Side-chain replacements in a minibinder against a Streptomyces CdiI domain protein

The target is a CdiI immunity protein domain-containing protein from Streptomyces, and the sequence here may represent just one domain of it.

Target sequence: MTGRDMSDRDMSDRELIEMVRDRTGMFGLNGSYYPTAMFLTGLDLGTSGRLLDGFREWLLARKGEESSFTWMLLVIEDAFPGTGPRHWASLTESQQQSAVDHLFDLLIAFLVERQPAGR

The site consists mainly of two target loops and the helices beside them. Facing it is a helical minibinder of 93 residues.

Starting binder sequence: PRRSPRRRRRLRRERRRLLRRMERYLGPGQFSPDFLRNPARARADLEELIRQWAEDRREAAGGSPSPEDAAAIAELRRLKREFDRLYERLIAA

Folding the sequences together gives this model.
């Protein structure tokens, strides 16, 4: 086993997201919510919509009711339960950092549930 | 009264255009592509979003919105009234 051979292993979507979370600065992410959400949208486009497929529906199931909002707003509602829907620009820097952490927690939980068997 | 599919499609397009105008104040990325598929839910969700946005702007300004924010709130309310009027026409159509 050498570093020369490491590239052949496929990275799961969960592993990809964990790698991004561990190295946010490498991707230009600074804890602001909208840039993080846009990065994930771009990553999803790069996987032809596979990465986030089902995520909005999963968030709606957690909420327990219908909603017309994007997954981005649904994540904020989940992060700050008991408040109304809030635009991420209305959050303080500390609140945005909390929302980003929550976004990664939710996304990883979703991806784990999507890949239950052996992976 | 029963309604033509063409009239319903036109009313939905008009509501979508109003939504895009409101988005210029509220910010990008809030409305899913499916936002208008449940017209009653869309009406309720949008009302709550505008109310919360206006409250946040007042709070940030110490209780009274700036003149710029007051104008934005007024315009959002005007657009929301038209959005709701078109919904009433949609359910009647």
């Amino acid at each position: 086993m050498t570093g020369r051979d490491m590239s052949d292993r496929d990275m799961s979507d969960r592993e990809l997201i964990e790698m991004v979370r561990d190295r946010t600065g490498m991707f230009g992410l600074n804890g602001s919510y909208y840039p993080t959400a846009m990065f994930l949208t771009g990553l999803d486009l790069g996987t032809s919509g596979r990465l986030l497929d089902g995520f909005r529906e999963w968030l709606l199931a957690r909420k327990g009711e219908e909603s017309s909002f994007t997954w981005m707003l649904l994540v904020i509602e989940d992060a700050f339960p008991g408040t109304g829907p809030r635009h991420w620009a209305s959050l303080t820097e500390s609140q945005q950092q909390s929302a980003v952490d929550h976004l990664f927690d939710l996304l990883i939980a979703f991806l784990v549930e999507r890949q239950p068997a052996g992976r | 009264p029963r309604r033509s599919p063409r009239r319903r499609r036109r009313l939905r397009r008009e509501r979508r255009r109003l939504l895009r105008r409101m988005e210029r104040y509220l910010g990008p990325g809030q409305f899913s592509p499916d936002f208008l598929r449940n017209p009653a839910r869309a009406r309720a969700d949008l009302e709550e979003l505008i109310r919360q946005w206006a409250e946040d702007r007042r709070e940030a300004a110490g209780g009274s919105p700036s003149p710029e924010d007051a104008a934005a709130i007024a315009e959002l309310r005007r657009l929301k009234r038209e959005f709701d009027r078109l919904y009433e026409r949609l359910i009647a159509a």

One target loop presents E66, S67, S68, F69 and T70, and the other presents T83, G84, P85, R86 and H87. Target helices add Y34, R56, M72, L73, W88 and S90. All structures and outcomes described here are computed from a structural model, so they are plausible but untested by experiment. Each variant is made from the running best, initially the starting design, and compared with it.

1. What happens when R12E reverses a charge in the binder's first helix? Prediction: The replacement is neutral in silico, and the starting design remains the running best. Neither arginine nor glutamate keeps a steady contact with the target from this position.

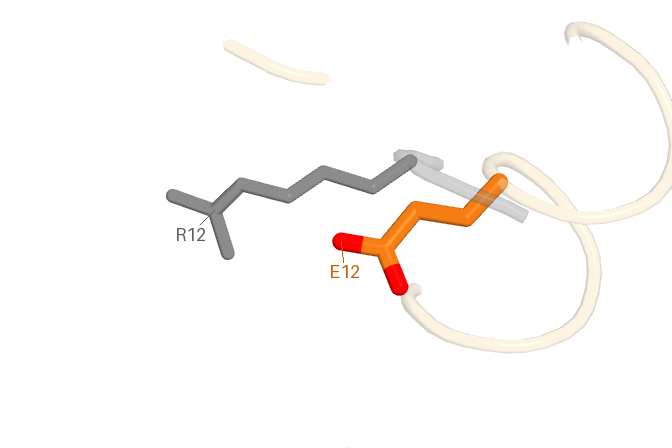
R12E, with no target residue near enough to draw; close-ups show the old side chain in gray, the new one in orange and target residues in blue. Dashes in these pictures mark polar contacts in a single prediction; the description keeps to bonds found in a majority of the models.

2. Does it matter if D69A removes a charge from the binder's third helix? Prediction: Modelled binding is essentially unchanged, and the replacement is not kept. Neither side chain engages the target. Binder P28 stops resting against target Y34, at no apparent cost.

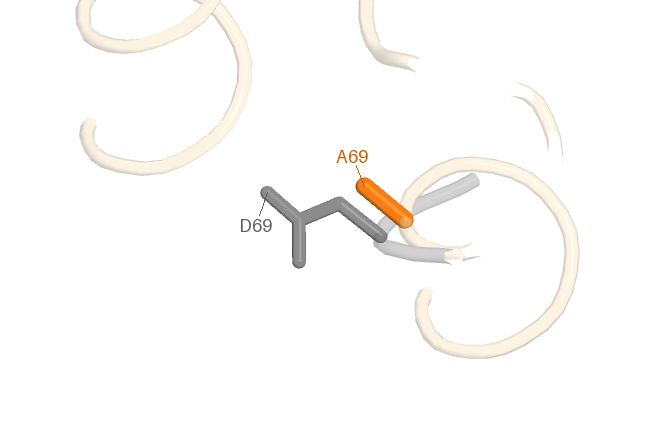
D69A, with no target residue close enough to appear.

3. How does the binder's second helix respond to D45T together with L49P? Prediction: The pair underperforms in silico and is dropped. Binder D45 normally hydrogen-bonds to the backbone and side chain of target S68 and lies against S68 and F69, while binder L49 touches target P85. The variant cannot be placed reliably on the target. Lost hydrogen bonds or a helix distorted by proline could be responsible, and this variant cannot separate the two.

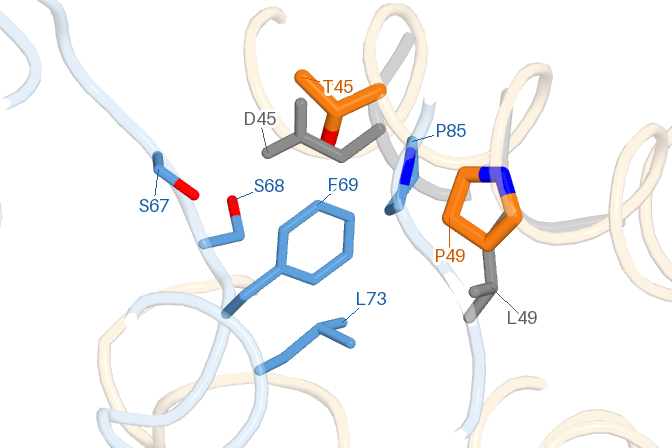
D45T and L49P laid onto the earlier pose, with target S67, S68, F69, L73 and P85.

4. What follows from R41N, also in the second helix? Prediction: The modelled interface deteriorates, so arginine stays. Binder R41 lies against target E66, whereas the asparagine variant has no dependable pose. A long, positive side chain probably suits this acidic neighbour better than a short, neutral one.

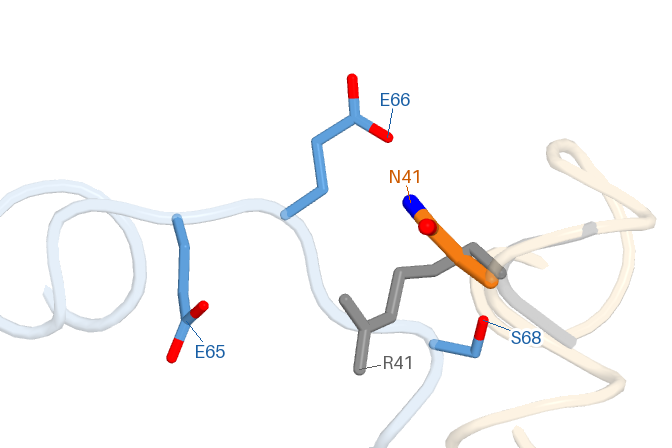
R41N laid onto the earlier pose, with target E65, E66 and S68.

5. What if G29N in the binder's loop accompanies D45N in its second helix? Prediction: The predicted effect is negative, and neither is kept. Binder G29 makes a backbone hydrogen bond to target T70 and binder D45 bonds to target S68, but the variant's placement is too uncertain to assign contacts. Asparagine resembles aspartate in shape while lacking its charge and one acceptor oxygen. That may matter, as may the loss of glycine's flexibility.

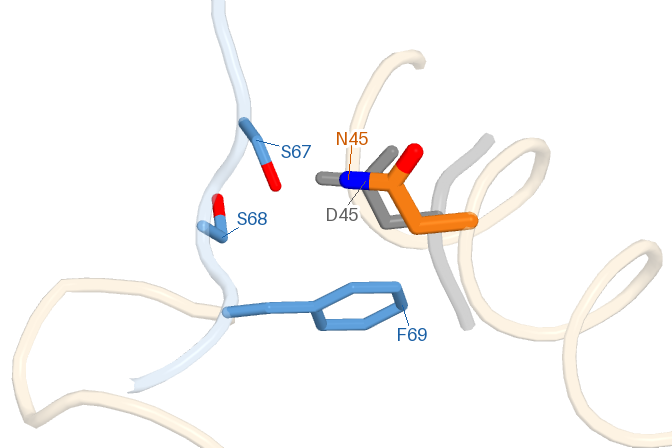
D45N beside target S67, S68 and F69.

6. What does D45A do on its own? Prediction: It is predicted to impair binding, and aspartate is retained. Alanine's methyl group cannot form the hydrogen bonds to target S68, and no convincing complex emerges. This single replacement suggests that the binder's carboxylate helps hold it in place.

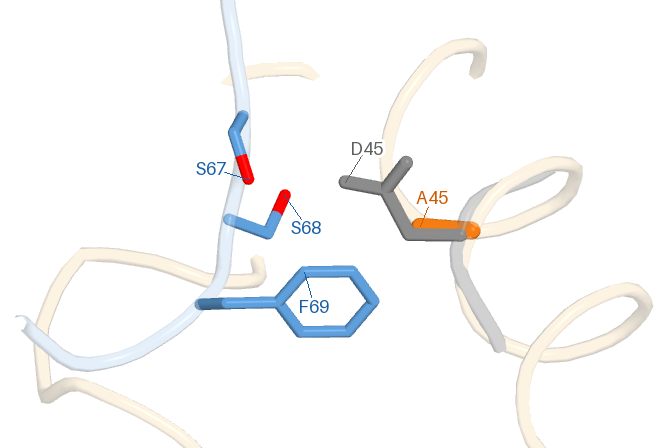
D45A laid onto the earlier pose, with target S67, S68 and F69.

7. How does Q30L, in the loop between the binder's first two helices, fare? Prediction: It outperforms in silico and becomes the running best. Like glutamine, leucine makes a backbone-to-backbone hydrogen bond with target T70 and sits against target H87 and W88, but here it also reaches target L73. Binder P28 gains a backbone hydrogen bond to target H87, while binder D56 loses touch with target S90. A nonpolar side chain plausibly fits among these rings better than an amide, which is costly to take out of water.

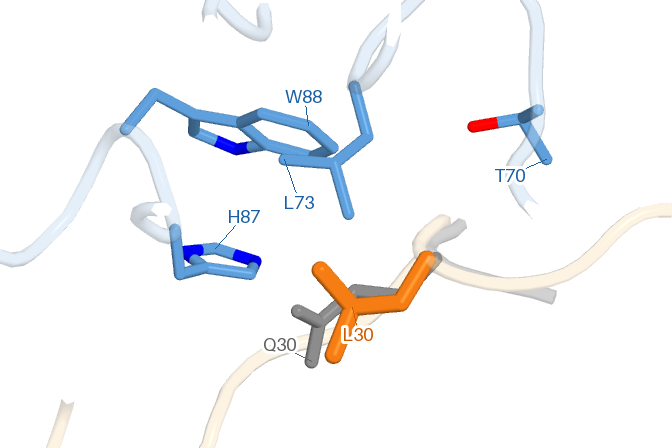
Q30L among target T70, L73, H87 and W88.

8. With L30 in place, what is the effect of D45T alone? Prediction: It is predicted to be strongly deleterious and is discarded. Where aspartate engages target S68 and F69, threonine leaves the binder without a well-defined position. Polarity alone seems insufficient: a hydroxyl on a branched side chain lacks the reach, geometry and charge of a carboxylate.

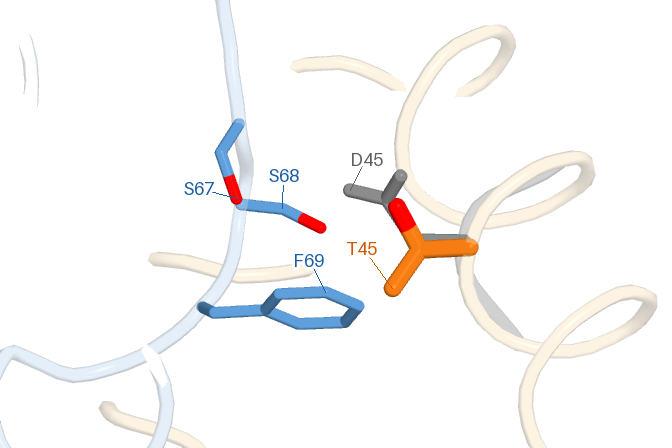
D45T laid onto the earlier pose, with target S67, S68 and F69.

9. What comes of pairing P5R in the first helix with A42F in the second? Prediction: The modelled interface improves, and both join the running best. Binder position 5 has no lasting target contact before or after. At position 42, alanine only grazes target S68, whereas phenylalanine settles against it. The ring may add useful packing, although removing a helical proline could also contribute.

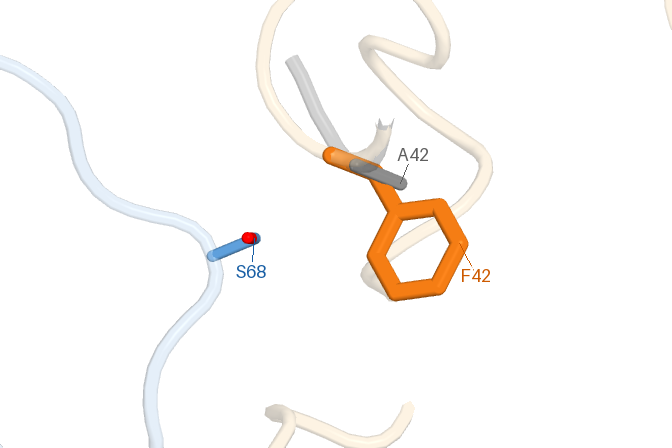
A42F next to target S68.

10. What if F42A restores the alanine while binder R5 stays? Prediction: The variant underperforms in silico, so phenylalanine remains. Alanine makes a backbone hydrogen bond to target S68 but gives up the packing against it. This isolates a contribution from binder F42 and leaves the value of R5 unresolved.

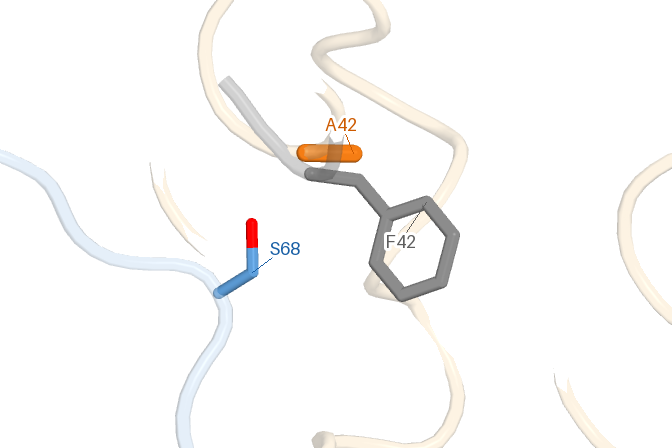
F42A next to target S68.

11. How does the binder take G27T in its loop along with D45W? Prediction: The pair is predicted to impair binding severely and is not adopted. Binder G27 only brushes target H87, binder D45 bonds to target S68, and the variant finds no trustworthy pose. Bulky tryptophan cannot mimic a carboxylate, which agrees with the other replacements at 45, but threonine may also strain the loop.

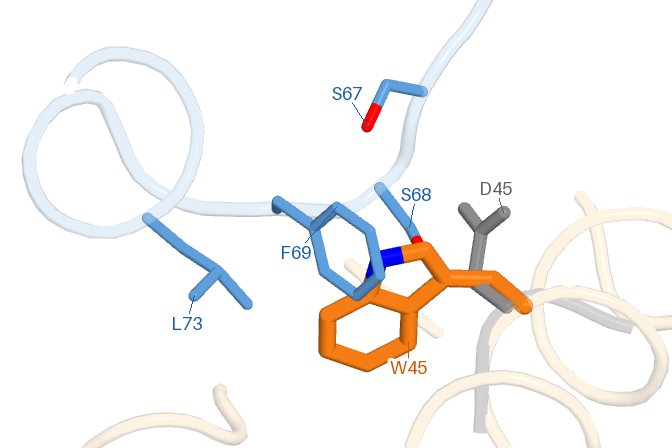
D45W laid onto the earlier pose, with target S67, S68, F69 and L73.

12. What does R12E do in a binder that now carries R5, L30 and F42? Prediction: The predicted effect is positive, giving a new running best. Position 12 still has no steady target contact. Elsewhere, binder W53 comes against target H87, and binder S32 loses contact with target R56. Glutamate might ease repulsion in the arginine-rich first helix, but the contacts do not explain why the same replacement is neutral in variant 1.

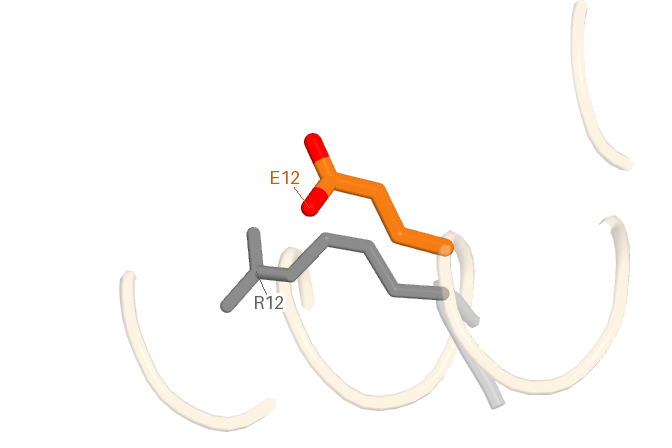
R12E with the old binder laid onto the new pose and no target residue near enough to draw.

13. How does F42A fare once binder E12 is present? Prediction: The modelled interface deteriorates sharply, and F42 is kept. Phenylalanine provides both packing and a backbone hydrogen bond at target S68, which alanine hardly reaches. Binder W53 also leaves target H87, although binder P28 gains a backbone hydrogen bond there. The ring may help seat the second helix as a whole.

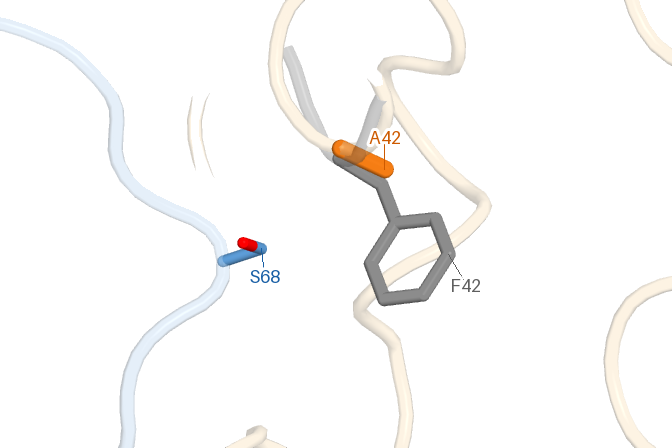
F42A beside target S68.

14. What if F42A comes with D56E, farther along the second helix? Prediction: This variant underperforms by a wide margin in silico and is set aside. Alanine again scarcely meets target S68. Binder D56 forms a salt bridge with target R86 and touches target S90, whereas the longer glutamate merely rests against R86. Binder L26 and W53 lose their contacts with target H87, while binder P28, L30 and Q52 gain contacts with target H87, L73 and T83, respectively. Since F42A alone carries a large predicted penalty, the share due to D56E is unclear.

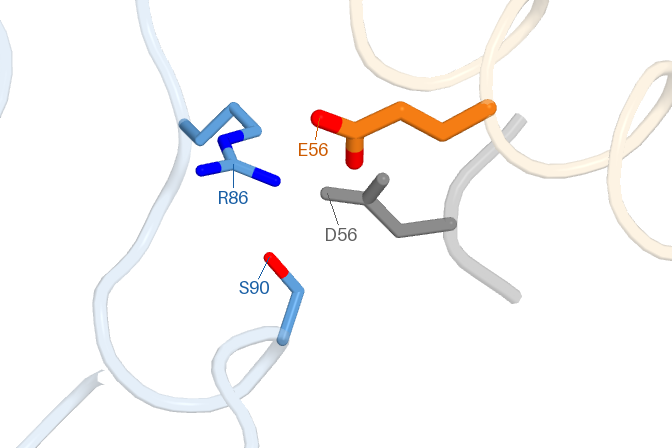
D56E with target R86 and S90.

15. What results from G29M in the loop and Q52S in the second helix? Prediction: The combination is predicted to be deleterious, and the running best stands. Methionine keeps the backbone hydrogen bond to target T70 and adds packing against target Y34, M72 and W88, while binder L30 trades target W88 for L73. Serine exchanges glutamine's packing against target P85 and R86 for a hydrogen bond to the P85 backbone. Methionine may displace its neighbour, or serine may be too small. Either way, new contacts do not guarantee a better design.

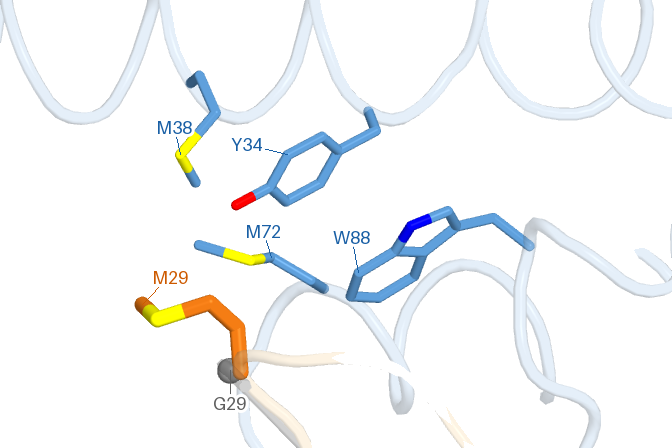
G29M with target Y34, M38, M72 and W88.

16. How do F31I and N38S, both at binder loop positions, affect the design? Prediction: The predicted effect is strongly negative, so neither is carried forward. Isoleucine still contacts target S68 and F69, and serine still hydrogen-bonds to target E66. Binder L26 loses its backbone hydrogen bond to target H87, while binder L30, L49 and Q52 gain packing against target L73, F69 and G84, respectively. Smaller side chains may support the loop less well, but the contacts do not account for so large a drop.

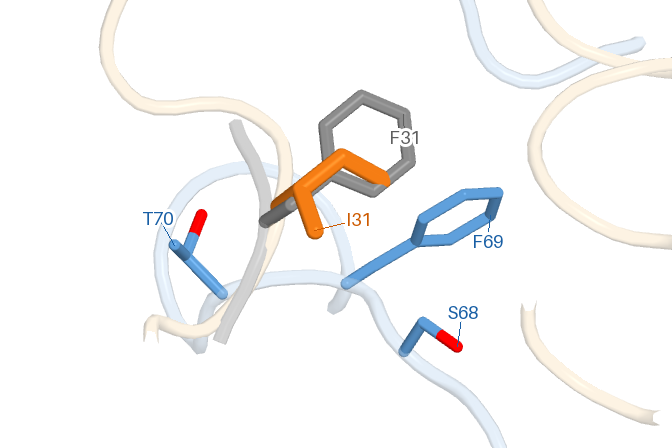
F31I with target S68, F69 and T70.

17. What happens when L30Q returns glutamine to the loop? Prediction: It is predicted to impair binding greatly, and leucine stays. The backbone bond with target T70 and the contact with target H87 survive, but packing against target W88 disappears, and binder W53 parts from H87. Together with variant 7, this suggests a preference for a nonpolar side chain. Target L73 is unlikely to be the whole reason, since leucine lacks that contact in the running best.

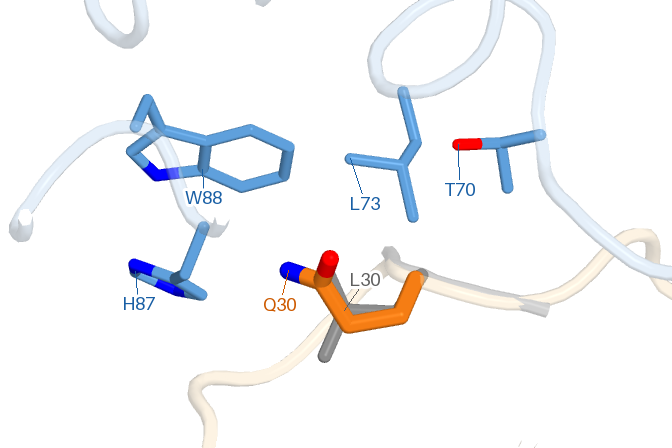
L30Q among target T70, L73, H87 and W88.

18. What does E48D, which shortens an acidic side chain in the second helix, do? Prediction: The variant underperforms in silico and is not kept. Both residues touch target P85, but the contact between binder W53 and target H87 is lost. Glutamate's longer reach or greater helix propensity may matter, though the local contacts do not settle it.

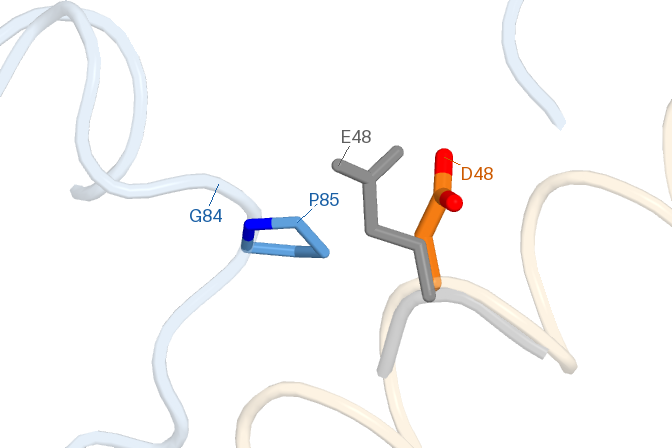
E48D with target G84 and P85.

The overall best is variant 12, which carries P5R, R12E, Q30L and A42F. It far outperforms the starting design in silico, and its interface is predicted with confidence.

Final binder sequence: PRRSRRRRRRLERERRRLLRRMERYLGPGLFSPDFLRNPARFRADLEELIRQWAEDRREAAGGSPSPEDAAAIAELRRLKREFDRLYERLIAA

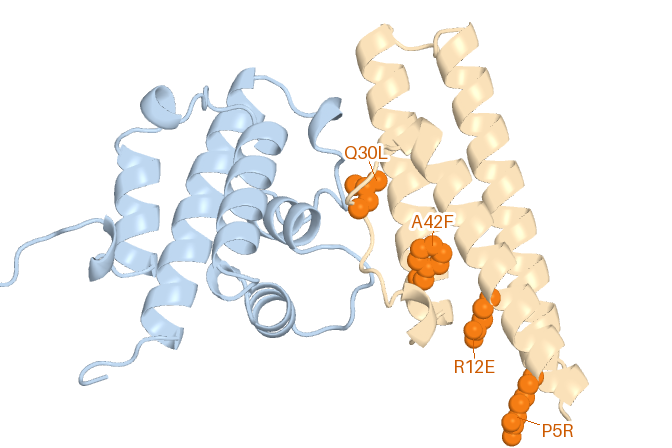
The whole final complex, with the target in pale blue, the binder in pale orange and the side chains that differ from the start as orange spheres.

What, then, does this target want from a binder? Around target S68, the predictions favor aspartate at binder position 45 for hydrogen bonding and phenylalanine at 42 for packing, with arginine at 41 beside target E66. Against target H87 and W88, they favor nonpolar leucine at binder position 30. The binder's loop also holds the site through its backbone, with G29 and L30 bonding to target T70 and binder S32 to target S68.

Along target P85, R86 and H87, the favored design presents binder E48, L49, Q52, W53 and D56. Glutamate is preferred over aspartate at 48, but the others are not tested singly, and neither are binder G27, G29, F31 and N38. Away from the interface, glutamate at 12 is favored only alongside the other retained replacements.

The predictions argue against removing the carboxylate at binder position 45, shrinking 41, 42 or 48, and returning a polar amide to 30. More tentatively, because the evidence comes from paired replacements, they also disfavor enlarging the loop glycines and putting proline in the second helix.